The binder covered a patch of β-strands and adjoining loops on a KTSC domain-containing protein from Roseomonas, a surface mixing hydrophobic and charged side chains. The starting design was a helical minibinder of 94 residues.

Target: MPQLNSSAIERIEHDPGSSLLAVWFRQESGRQRGPYLFQGVPRMLYEEFARSPSPGSFYNRRIKDRFRIAAWTDDPAGASLPGP

Starting design: DDDIPLDEKNYISRERFVALFKEAAERNGVEFTSSIRLFAVQMWFVLQAYGYKSSNVKKYVRNFRRQDPSLSEKEAERIIRTLARLLKEELRAQ

All structures and binding effects here are model predictions, and experiments might disagree. Each design made replacements in the incumbent, the best binder so far, and was compared with it.

## Design 1

Arg14 to Met, Arg37 to Val and Leu38 to Val were combined. Both arginines had formed salt bridges with target Asp15, Arg14 also with Glu13, while Leu38 met target Leu20. The design ranked far lower. No reliable pose emerged, plausibly because this acidic patch lost its positive partners.

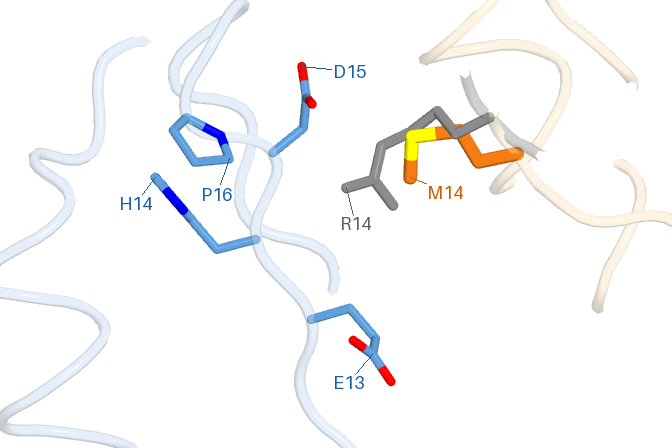
Arg14 to Met near target Glu13, His14 and Asp15, with the old side chain gray, the new orange and target residues blue. Dashes in these pictures mark polar contacts in a single prediction; the text counts only contacts that most of the models share.

## Design 2

Gln42 to Glu altered a residue lying against target Leu20, Leu37 and Ala70 and hydrogen-bonded to Trp72. Lys59 to Arg and Gln67 to Glu changed positions with little target contact. The design ranked higher and became the incumbent. Glu42 kept those contacts, and both new glutamates hydrogen-bonded to target Gln39, which may have outweighed the loss of binder Arg14's bridge to Glu13.

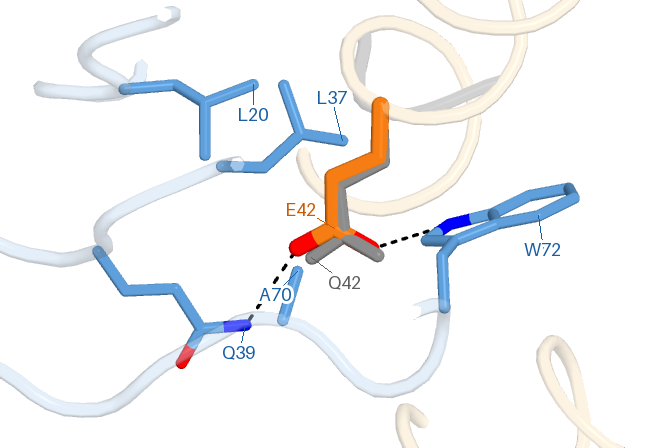
Gln42 to Glu among target Leu20, Leu37, Gln39, Ala70 and Trp72.

## Design 3

Tyr11 to Phe, away from the interface, accompanied Arg59 to Lys and Arg66 to Lys, which had grazed target Asp74 and rested on Ala71, respectively. The ranking was essentially unchanged, and the incumbent stayed. Lys59 met Asp74 while Lys66 eased off Ala71; both kept their charge, which may explain the tolerance.

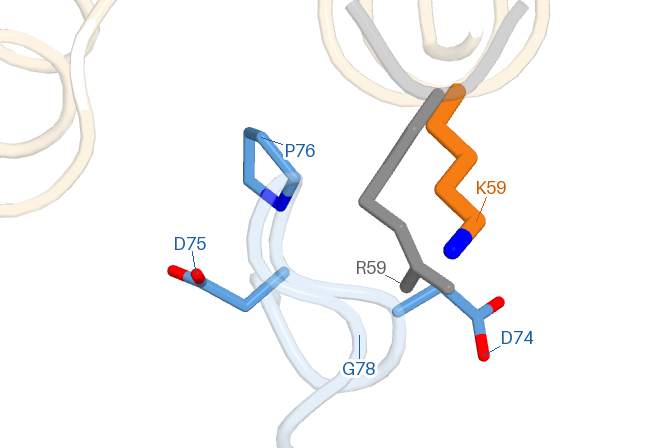
Arg59 to Lys near target Asp74 and Asp75.

## Design 4

Arg37 to Asp reversed the charge facing target Asp15, and Tyr60 to Phe removed a hydroxyl from a ring touching target Trp72. The pair was expected to hurt greatly. The binder could not be placed with confidence, perhaps because repulsion replaced a salt bridge.

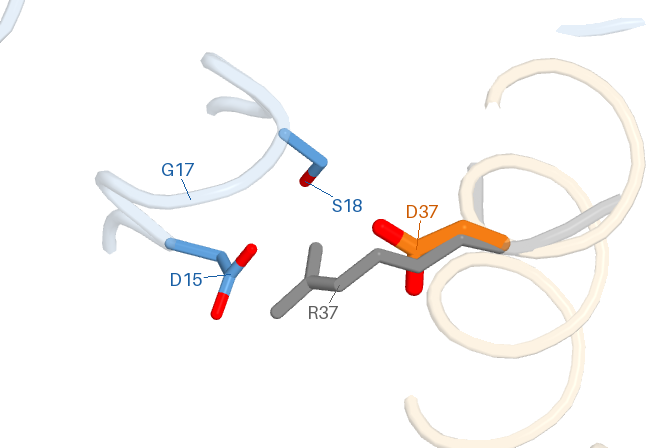
Arg37 to Asp, laid onto the incumbent's pose, near target Asp15 and Gly17.

## Design 5

Phe45 to Ala removed a ring spanning target Glu13, Leu20, Ala22, Trp24 and Leu37, and Glu67 to Met replaced a partner of target Gln39. This design ranked lower. Ala45 reached only Trp24 and Pro35, and Met67 lost contact. Poorer coverage of the strands and the missing hydrogen bond probably both mattered.

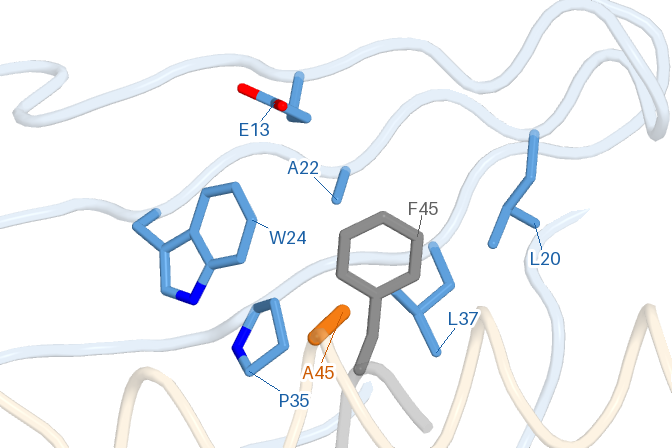
Phe45 to Ala over target Leu20, Ala22, Trp24 and Leu37.

## Design 6

Phe45 to Gly deleted the same ring, alongside Phe39 to Val and Asn63 to Tyr, both at residues touching target Trp72. A far lower ranking followed. The pose shifted, Val39 lost the target, Gly45 hardly reached it, and binder Glu42 left Leu20 and Leu37. Removing both aromatic rings likely undermined the hydrophobic interface, and glycine also tends to weaken helices.

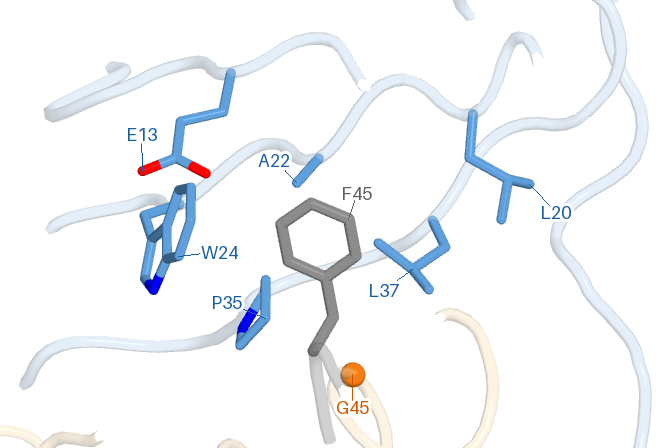
Phe45 to Gly over target Leu20, Trp24, Pro35 and Leu37.

## Design 7

Glu42 to Phe and Glu67 to Leu replaced both hydrogen-bond partners of target Gln39, while Val46 to Trp enlarged a neighbor of target Trp72. The design ranked far lower. Phe42 and Trp46 both touched Trp72, but the glutamates' hydrogen bonds were gone, and added bulk apparently did not compensate.

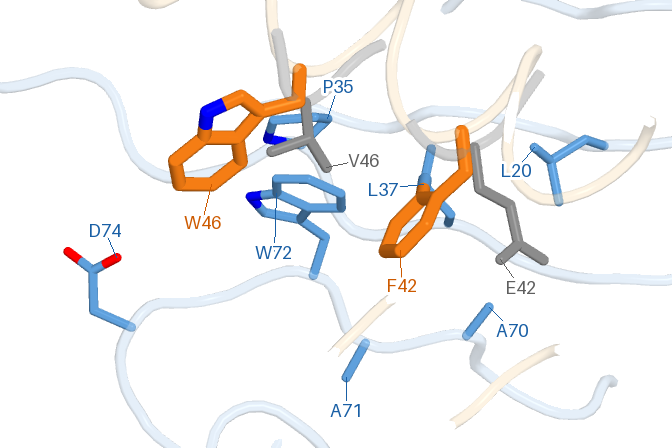
Glu42 to Phe and Val46 to Trp near target Leu37, Ala70 and Trp72.

## Design 8

Glu42 to Phe recurred with Arg66 to Lys, beside target Ala71, and Asn56 to Gln, outside the interface. The predicted harm was large. Phe42 lost Leu20 and the hydrogen bonds to Gln39 and Trp72, and binder Met43 left Trp72. Because Lys66 had been tolerated in design 3, Phe42 was the likeliest cause.

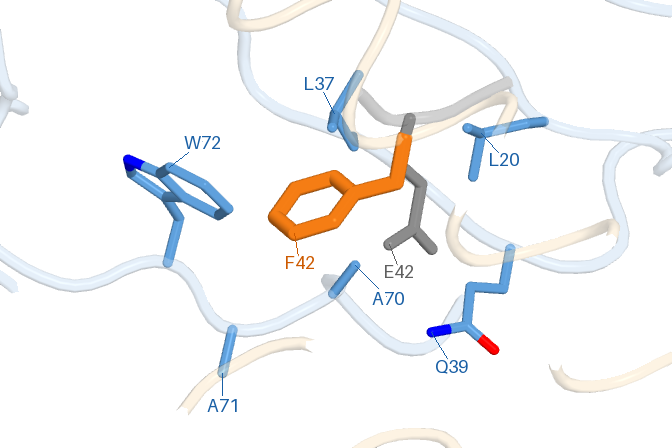
Glu42 to Phe among target Leu20, Leu37, Gln39 and Trp72.

## Design 9

Arg37 to Glu put an acid in place of the partner of target Asp15, and Val46 to Ala trimmed a contact with target Trp72. The result ranked lower. Ala46 still reached Trp72 whereas Glu37 touched nothing steadily, pointing toward the lost salt bridge.

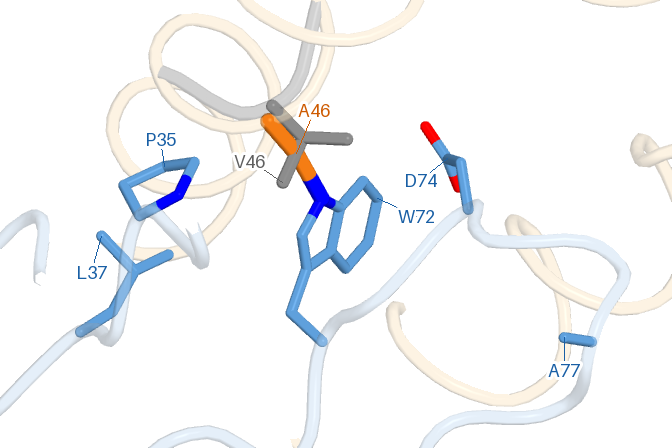
Val46 to Ala near target Leu37 and Trp72.

## Design 10

Arg59 to Thr shortened a residue brushing target Asp74 and Asp75, and Asn63 to His changed one against target Ala71 and Trp72. These replacements were expected to hurt. His63 added a hydrogen bond to the Ala71 backbone, but Thr59 lost contact. Positive charge near the acidic loop may have been worth more.

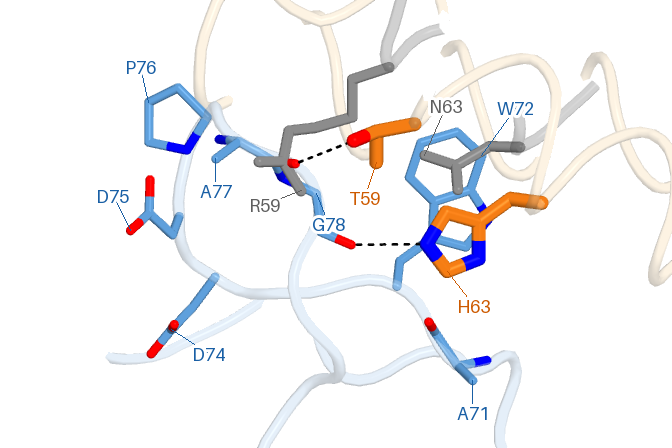
Asn63 to His and Arg59 to Thr beside target Ala71, Trp72 and Asp74.

## Design 11

Glu42 to Leu removed the carboxylate bonded to target Gln39 and Trp72, and Tyr50 to Leu the hydroxyl near the backbone of target Gly34. The design ranked far lower. Leu42 kept the nonpolar contacts, but hydrogen bonds from both positions and from binder Glu67 disappeared, suggesting that packing alone was insufficient.

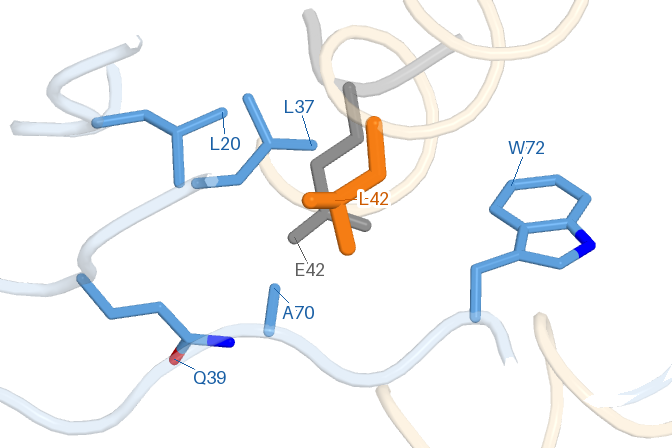
Glu42 to Leu among target Leu20, Leu37, Gln39 and Trp72.

## Design 12

Glu8 to Pro changed a loop residue clear of the target, and Ala49 to Ser one skimming target Gly34 and Pro35. Ranking higher, this design became the incumbent. Ser49 hydrogen-bonded to target Trp24, a plausible gain for little added bulk, although Pro8 may have contributed by stiffening its loop.

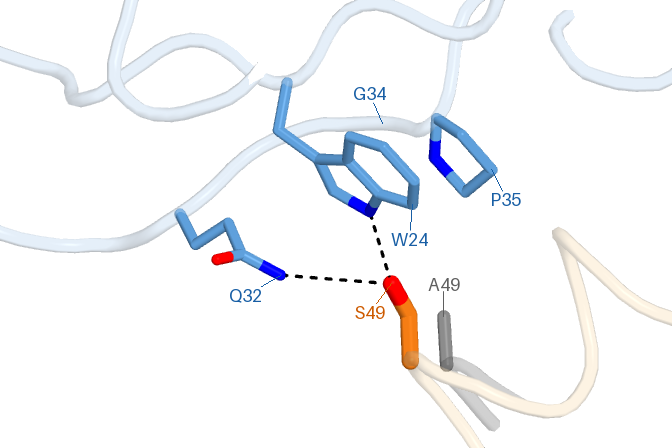
Ala49 to Ser near target Trp24, Gly34 and Pro35.

## Design 13

Arg14 to Lys altered a salt-bridge partner of target Asp15, while Asp2 to Glu and Leu83 to Phe lay outside the interface. The design ranked about level and was not kept. Lys14 preserved the bridge, so either basic residue seemed adequate.

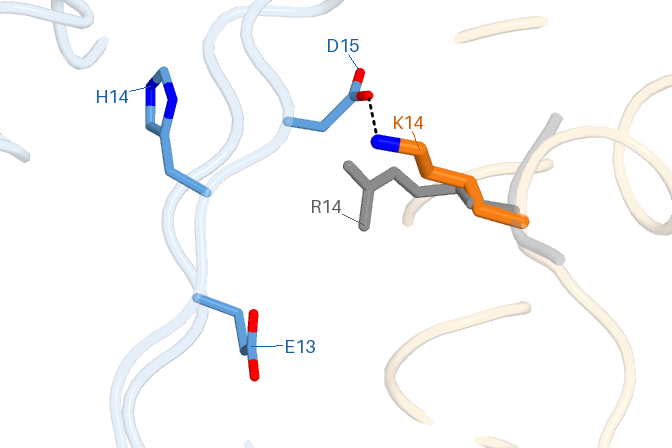
Arg14 to Lys near target Glu13, His14 and Asp15.

## Design 14

Val41 to Lys, Glu42 to Tyr and Phe45 to Leu changed residues that all touched target Leu20, with Val41 also meeting Asp15. Together they were expected to hurt severely. The model found no dependable pose, and the damage could not be assigned to any one replacement.

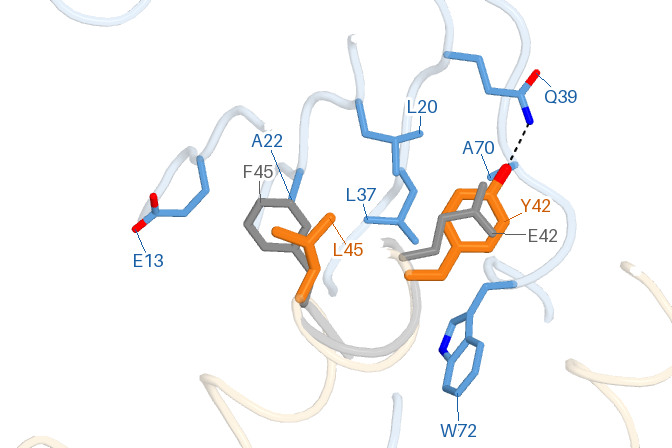
Phe45 to Leu and Glu42 to Tyr near target Leu20, Leu37 and Trp72.

## Design 15

Tyr50 to Leu and Tyr60 to Phe replaced tyrosines contacting target Gly34 and Trp72, respectively. The design ranked lower. Phe60 stayed against Trp72, while Leu50 lost contact and with it the backbone hydrogen bond, the more likely cost.

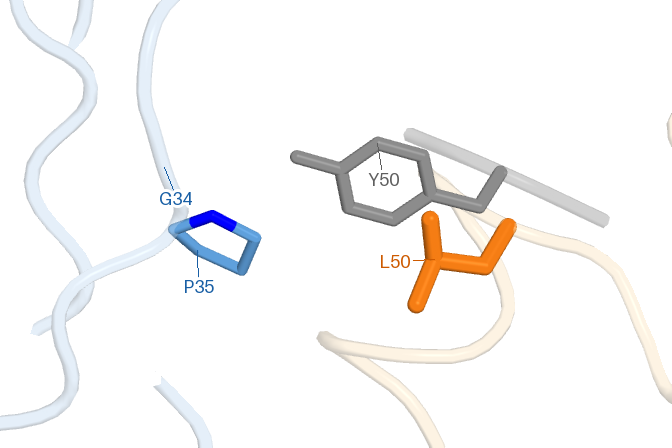
Tyr50 to Leu near target Gly34 and Pro35.

## Design 16

Ser13 to Glu changed a binder loop residue with no steady contact, and Trp44 to Phe shrank a ring grazing target Glu13. The design ranked higher and became the incumbent. Neither new residue held a target contact, but binder Gln48 hydrogen-bonded to target Arg11 and binder Leu38 reached Ser18. The benefit seemed indirect, and came despite binder Glu15 approaching the like-charged target Asp15.

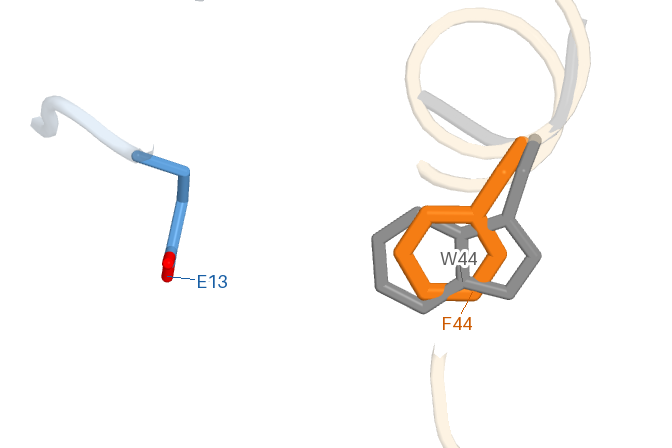
Trp44 to Phe near target Glu13.

## Design 17

Arg37 to Tyr replaced a partner of target Asp15, and Phe45 to Ile the ring spread across the target's strands. This design ranked lower. Tyr37 lay against Gly17 and Ser18 without a salt bridge, Ile45 missed Glu13 and Ala22, and binder Gln48 lost Arg11. Both charge pairing and coverage probably suffered.

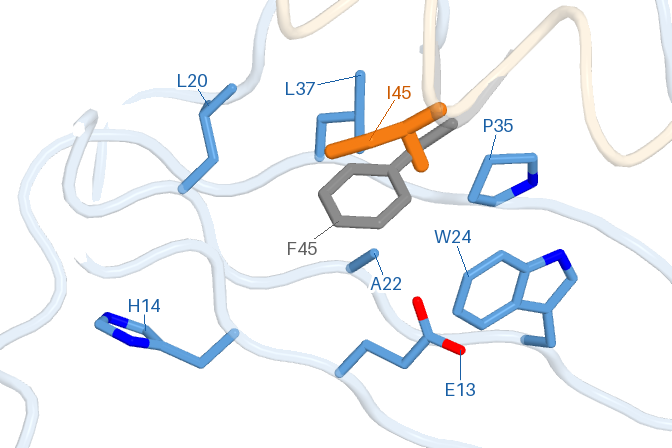
Phe45 to Ile over target Glu13, Leu20, Ala22, Trp24 and Leu37.

## What the target favored

Design 16 was the best overall, carrying the replacements from designs 2 and 12 along with its own. It ranked far higher than the start, with a confidently predicted interface.

Final design: DDDIPLDPKNYIERERFVALFKEAAERNGVEFTSSIRLFAVEMFFVLQSYGYKSSNVKRYVRNFRREDPSLSEKEAERIIRTLARLLKEELRAQ

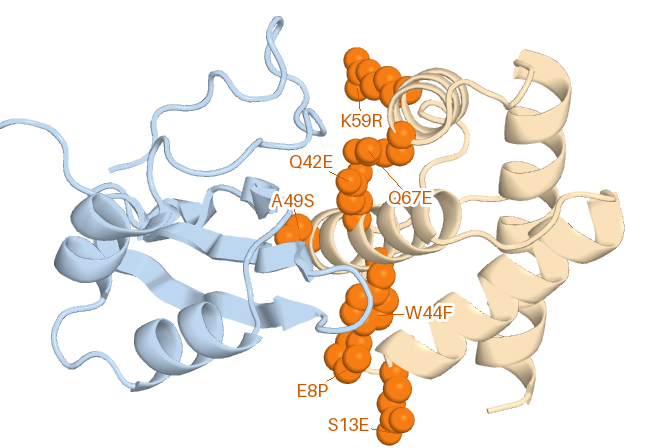
The final complex, with the target pale blue, the binder pale orange and side chains differing from the start as orange spheres.

Although replacements were never tested singly, the predictions favored an interface centered on the binder's second helix. Phe45 covered the target's hydrophobic strand surface, and binder Phe39, Met43, Val46 and Tyr60 surrounded target Trp72. Position 42 favored glutamate, which combined packing with hydrogen bonds to target Gln39 and Trp72, supported by Glu67 at Gln39.

Around this center, the predictions favored positive charge: Arg37 and either Arg or Lys at position 14 facing target Asp15, and either at position 59 near Asp74. Binder Gln48, Ser49 and Tyr50 supplied hydrogen bonds to target Arg11, Trp24 and the Gly34 backbone. Designs ranked lower whenever they shrank Phe45, put a hydrophobic or aromatic residue at 42, removed the positive charge at 37, or replaced Tyr50 with leucine.